Interviewer: The target is a DUF3253 domain-containing protein from Alphaproteobacteria: MTDATEQAENSPQGGKNPVRDAILEQVNNAKEARTVSPEDVARAVSAQNWNKLIRDVRAEAVRLAKEGQISIYRKGREVDPDDFKGVWRLGLPGLSKPPKDEDASSD

The starting binder is a nanobody, numbered sequentially along its chain: QVQLVESGGGLVQAGGSLRLSCAASGSSFSAYHVGWYRQAPGKQREVVATSNKYGGTNYADSVKGRFTISRDNDKNTVDLQMNNLKPEDTADYYCRAWVFTSSGGRSEYWGQGTQVTVSS

A model of the two together, with the target as the first chain:
Amino acid sequence: MTDATEQAENSPQGGKNPVRDAILEQVNNAKEARTVSPEDVARAVSAQNWNKLIRDVRAEAVRLAKEGQISIYRKGREVDPDDFKGVWRLGLPGLSKPPKDEDASSD
Amino acid sequence: QVQLVESGGGLVQAGGSLRLSCAASGSSFSAYHVGWYRQAPGKQREVVATSNKYGGTNYADSVKGRFTISRDNDKNTVDLQMNNLKPEDTADYYCRAWVFTSSGGRSEYWGQGTQVTVSS
Repeated sequence: MTDATEQAENSPQGGKNPVRDAILEQVNNAKEARTVSPEDVARAVSAQNWNKLIRDVRAEAVRLAKEGQISIYRKGREVDPDDFKGVWRLGLPGLSKPPKDEDASSD
Repeated sequence: QVQLVESGGGLVQAGGSLRLSCAASGSSFSAYHVGWYRQAPGKQREVVATSNKYGGTNYADSVKGRFTISRDNDKNTVDLQMNNLKPEDTADYYCRAWVFTSSGGRSEYWGQGTQVTVSS
């Protein structure tokens, strides 16, 4: 008995994709106030198997970023979905201020 | 050096339409993500609509179905068509163009803003 349908090649439109749905739900719920972690997205899909989903979360995040529905962030900066490494987060496109330091330039 | 100039703002009655335009000089929009932002009095600036360099678009929930962003790389413009305007759309509207690199370089430009006032 096989349960390999999770990776089935669905149409780009109209197919069910729980990773995609979780990304969009969490990013849209966070609004402009903050970004969300890929681990929290993965845990929303499967609390027991979230570690195995991190690769899928990354792949879907890249796809969604190119579609314009989200952006990928590192340390409060939007990064190129084709070229990023290290710790990353997901957020709405175009967030223009750092999550950590909102003070105006003092000099 | 890129300069962005917004136009098209003004006073309009609720239910009406306006078209904002953002023109760039000094460089082409084709390599940039572009977007429209707004700031109402006493509120933080918020994203209204974005058009990334891949052709993807996104809209704030409050404007979906009413606003349409479009870019024209030949004319070097980014427009925001605003239909069925509501008093809560009253704000200063700003155009932004940006591109980021993995090395942390940040190239970002803002226009001076154009005021939209929607009367009830």

Where do they meet?

Designer: Mostly on target loops, around E32, R77 to D83 and P93 to S96, plus a helix end at A65 to E67. The nanobody uses CDR2, CDR3 and part of its framework. Every structure and binding effect here is computed, not measured.

Interviewer: The first trial is Y54H, in CDR2. What does the tyrosine touch?

Designer: It rests against target K66 and P81 and hydrogen bonds to D80. The mutation is predicted to be strongly deleterious, leaving no reliable pose. Histidine's smaller ring probably cannot cover that surface and reach the aspartate.

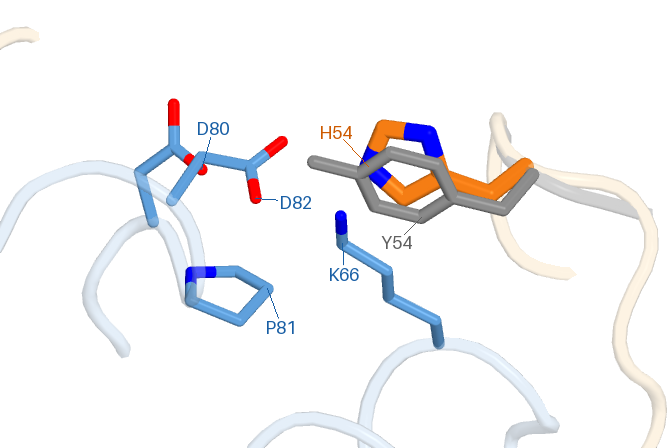
Y54H overlaid on the earlier pose, with the old side chain gray, the new one orange, and target K66, D80, P81 and D82 blue. These views use one predicted model apiece and draw its polar contacts as dashes; the text follows the consensus of the predictions, so the two can differ.

Interviewer: What about T50S, where the CDR2 threonine leans on target P93?

Designer: That is predicted to be deleterious. Serine only grazes the proline, and binder G104 loses its backbone hydrogen bond to target R77. Threonine's methyl group likely supplies useful nonpolar contact with the proline ring.

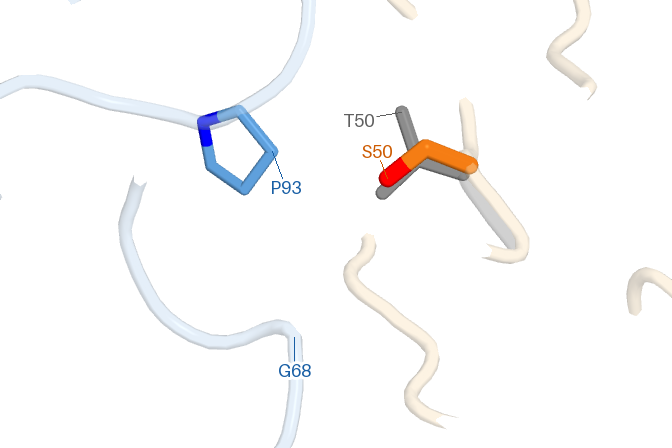
T50S beside target G68 and P93.

Interviewer: And N52H together with R96Y?

Designer: In CDR2, N52 hydrogen bonds to the backbone of target A65 and K66. In CDR3, R96 bonds to the backbone of target G94 and lies against target S96. The pair is predicted to be strongly deleterious, with no dependable placement. Rings may fit these backbone bonds poorly, but either mutation could be responsible.

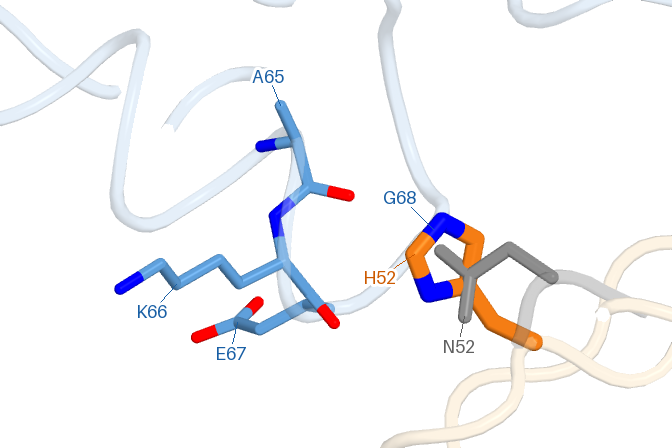
N52H with target A65, K66, E67 and G68.

Interviewer: Y54T puts a small hydroxyl side chain in place of the ring on target K66 and P81. What follows?

Designer: It is predicted to be highly deleterious. The nanobody sits differently, and its T54 makes no consistent contact. Threonine presumably lacks the reach to use its hydroxyl as tyrosine does.

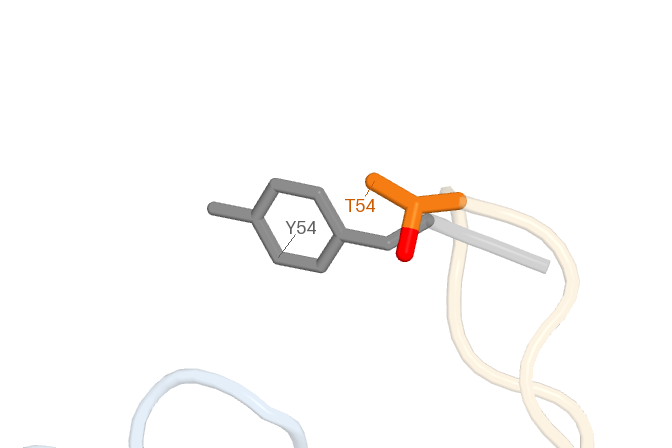
Y54T with the old binder overlaid on the new pose and no target residue near enough to draw.

Interviewer: How about G56S with R106S?

Designer: G56, in CDR2, skims target K66, E67 and G68, while R106, in CDR3, brushes target S96. Together the mutations are predicted to be strongly deleterious, and the pose becomes uncertain. Such light contacts don't explain that. Glycine may permit a tight turn, though its role isn't isolated.

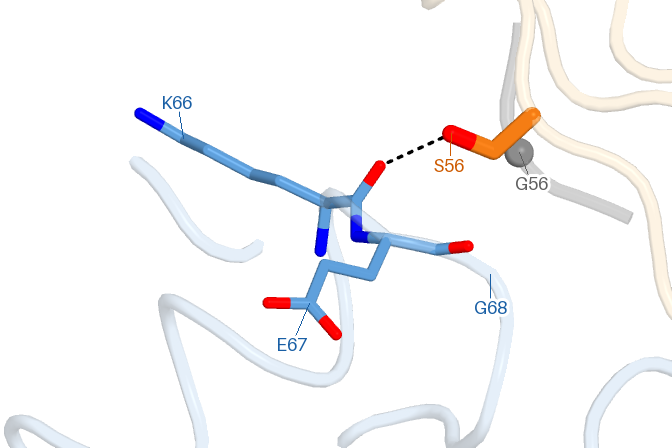
G56S near target K66, E67 and G68.

Interviewer: The next trial combines N52P and N58T in CDR2.

Designer: N52 bonds to the target's helix end, and N58 sits against target P93. This combination is predicted to be severely deleterious, with no convincing pose. Proline cannot donate a hydrogen bond and restricts the backbone, which may contribute.

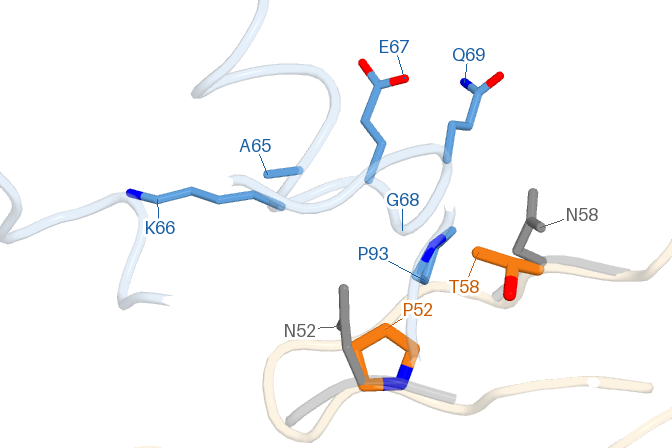
N52P and N58T overlaid on the earlier pose, with target A65 to Q69 and P93.

Interviewer: What if N52H is paired with R106Q?

Designer: That alters the asparagine bonded to target A65 and K66 and the arginine brushing target S96. It is predicted to be strongly deleterious, again without a reliable pose. Every variant at binder position 52 fares badly, suggesting the small amide matters, but each carries a second mutation.

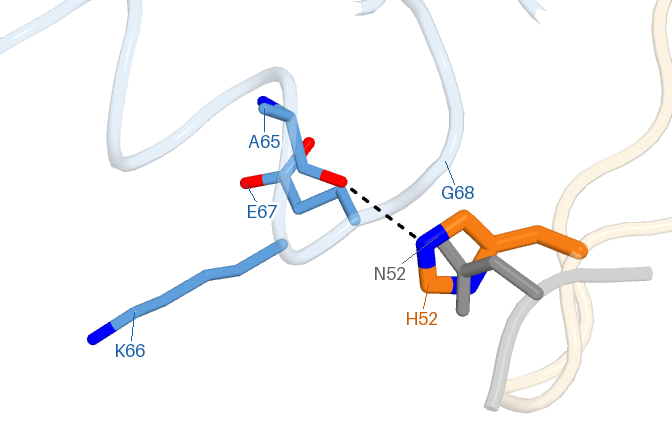
N52H alongside target A65, K66, E67 and G68.

Interviewer: And N58T alone, at the contact with target P93?

Designer: By itself it is predicted to be strongly deleterious, and no clear pose emerges. A branched threonine may fit the proline less well than a flat amide. This also means N52P need not explain the earlier paired result.

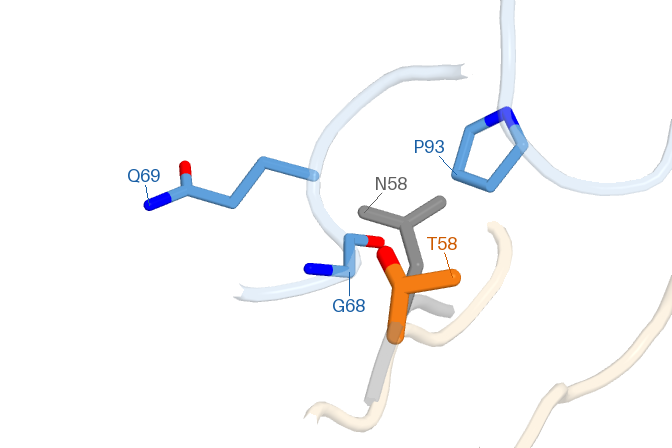
N58T with target G68, Q69 and P93.

Interviewer: What happens with T57S and F100L?

Designer: T57, in CDR2, lightly touches target E67 and G68, and F100, in CDR3, rests on target E78. The pair is predicted to be beneficial, and both mutations enter the working design. Binder S57 remains peripheral, while L100 spreads across target E78, V79 and D80. Binder Y54 gains a hydrogen bond to target D82, though binder G104 loses its bond to target R77. Leucine may follow this loop more closely than a rigid ring can.

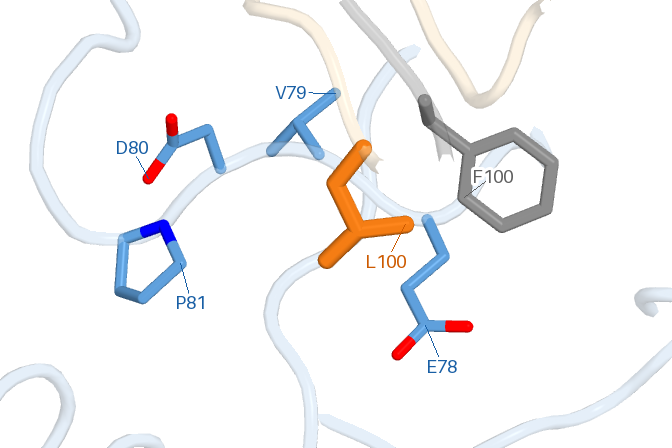
F100L against target E78, V79, D80 and P81.

Interviewer: G105S changes a CDR3 glycine with no consistent target contact. How does it fare?

Designer: It is predicted to be beneficial and joins the working design. The serine only just reaches target E78, so its contacts explain little. It might steady CDR3 by limiting backbone freedom.

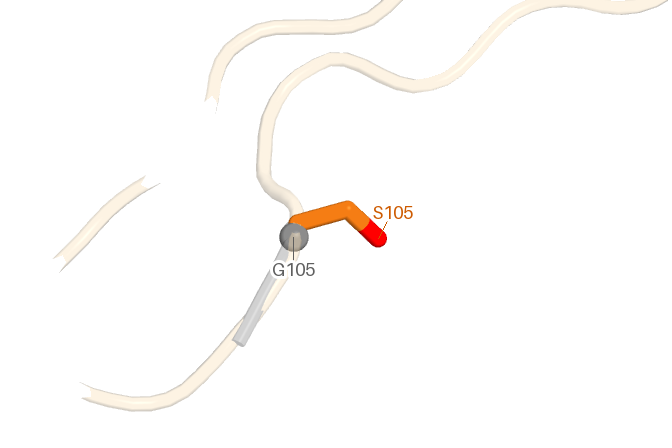
G105S, with no target residue close enough to show.

Interviewer: S57T restores threonine where serine grazes target E67 and G68. What is the effect?

Designer: The reversal is predicted to be neutral, so the working design keeps S57. Threonine makes the same faint contacts, suggesting that F100L supplies the earlier gain.

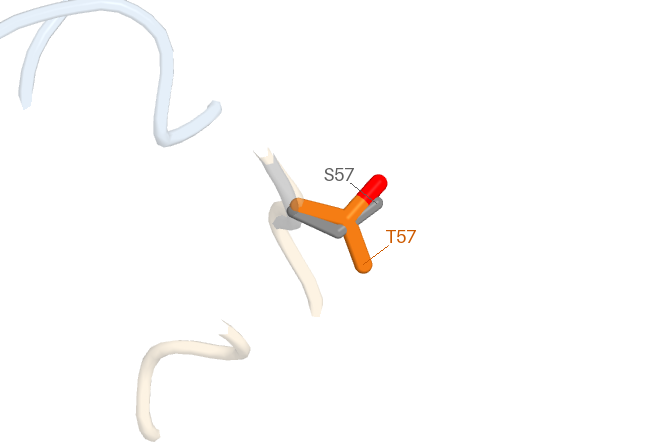
S57T, with no target residue within drawing range.

Interviewer: And S57T together with L100F?

Designer: Binder S57 skims target E67 and G68, while binder L100 lies along target E78 to D80. Reverting both is predicted to be strongly deleterious. Binder T57 gains a backbone hydrogen bond with target E67, and binder Y54 bonds to target D80. However, binder F100 contacts only target E78, and binder T101 loses its backbone pairing with target D80. The poorer CDR3 fit seems to outweigh the new bonds.

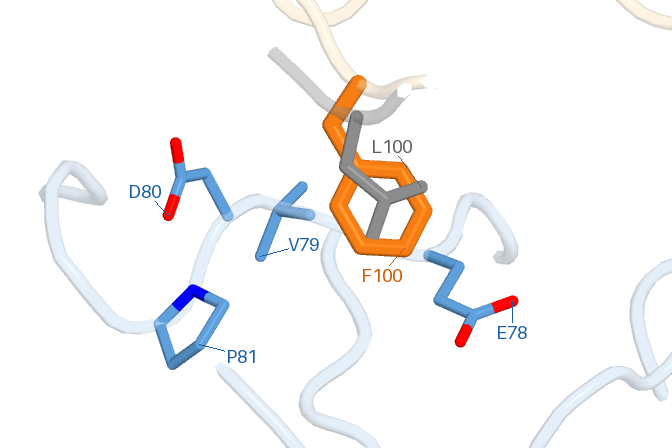
L100F with target E78, V79, D80 and P81.

Interviewer: Y54K places a positive charge near the target's aspartates. What comes of that?

Designer: In the working design, the tyrosine covers target K66 and P81 and hydrogen bonds to D82. Lysine is predicted to be strongly deleterious, with no trustworthy pose. It lacks the flat ring, and target K66 may repel it.

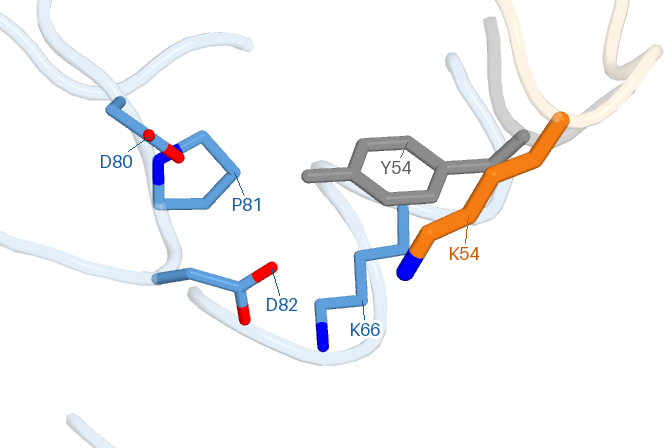
Y54K overlaid on the earlier pose, with target K66, D80, P81 and D82.

Interviewer: What does L100F do alone, replacing the leucine along target E78 to D80?

Designer: It too is predicted to be strongly deleterious. The pose shifts, putting binder F100 against target R77 and E78. Binder Y54 and T101 lose their hydrogen bonds to target D82 and D80, respectively, and binder S102 leaves target D83. This isolates position 100, where leucine apparently lets its neighbors settle onto the target loop.

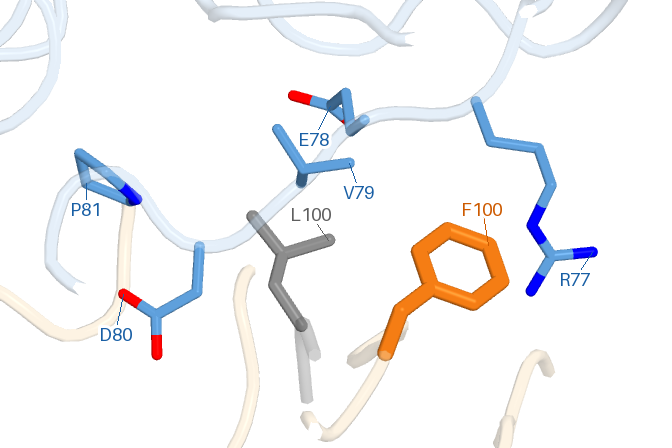
L100F beside target R77, E78, V79, D80 and P81.

Interviewer: How about Y54D, an acid in place of the tyrosine on target K66, P81 and D82?

Designer: Aspartate is predicted to be severely deleterious, and the nanobody's placement becomes unclear. It is probably too short to cover that surface, and its charge may clash with target D80 and D82.

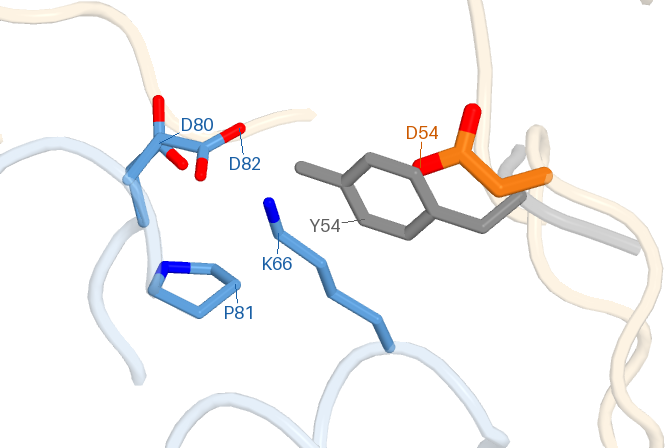
Y54D overlaid on the earlier pose, near target K66, D80, P81 and D82.

Interviewer: And Y54R, which offers those same target residues a long side chain with a flat, positive tip?

Designer: That mutation is predicted to be highly deleterious as well, without a reliable pose. Since histidine, threonine and either charge all fare badly, the position likely depends on tyrosine's combination of a broad ring and a far-reaching hydroxyl.

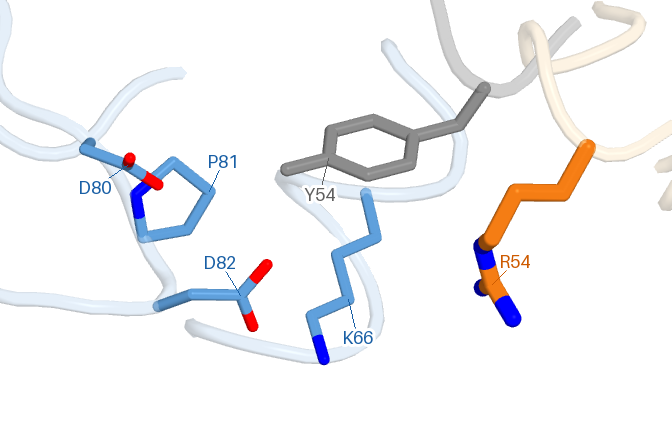
Y54R with target K66, D80, P81 and D82.

Interviewer: Which design comes out best overall?

Designer: The working design carrying T57S, F100L and G105S: QVQLVESGGGLVQAGGSLRLSCAASGSSFSAYHVGWYRQAPGKQREVVATSNKYGGSNYADSVKGRFTISRDNDKNTVDLQMNNLKPEDTADYYCRAWVLTSSGSRSEYWGQGTQVTVSS

Relative to the start, these mutations together are predicted to be strongly beneficial, and the interface is modelled with confidence.

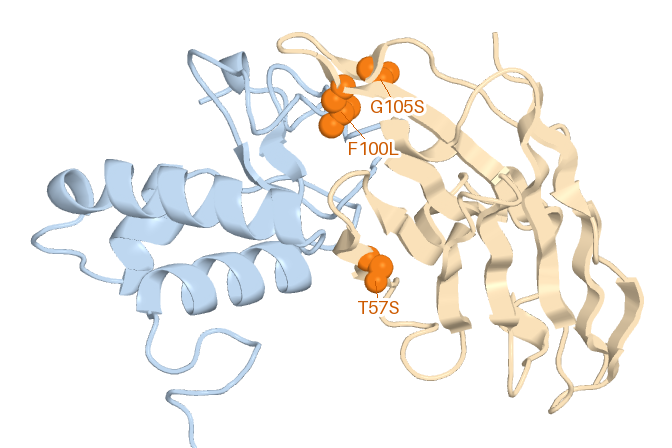
The whole final complex, with the target pale blue, the binder pale orange, and the side chains from T57S, F100L and G105S as orange spheres.

Interviewer: So what does this target want from a binder?

Designer: The predictions favor close coverage of the target's acidic loop, E78 to D83. That means tyrosine at binder position 54, lying on target K66 and P81 and bonding to an aspartate. It also means leucine at binder position 100, with the neighboring T101 backbone paired to target D80. Serine is favored over glycine at binder position 105, while position 57 accepts serine or threonine.

Against target P93, they favor binder T50 over a smaller serine and binder N58 over a branched threonine. Binder N52 and R96 bond to the target backbone and, like binder G56, look worth keeping, though that evidence comes only from paired mutations. Binder Y37, V47 and W98 add hydrogen bonds, and binder D61 forms a salt bridge with target K31, but no trial tests them. Above all, the predictions argue against small or charged replacements for binder Y54 and against phenylalanine at binder position 100.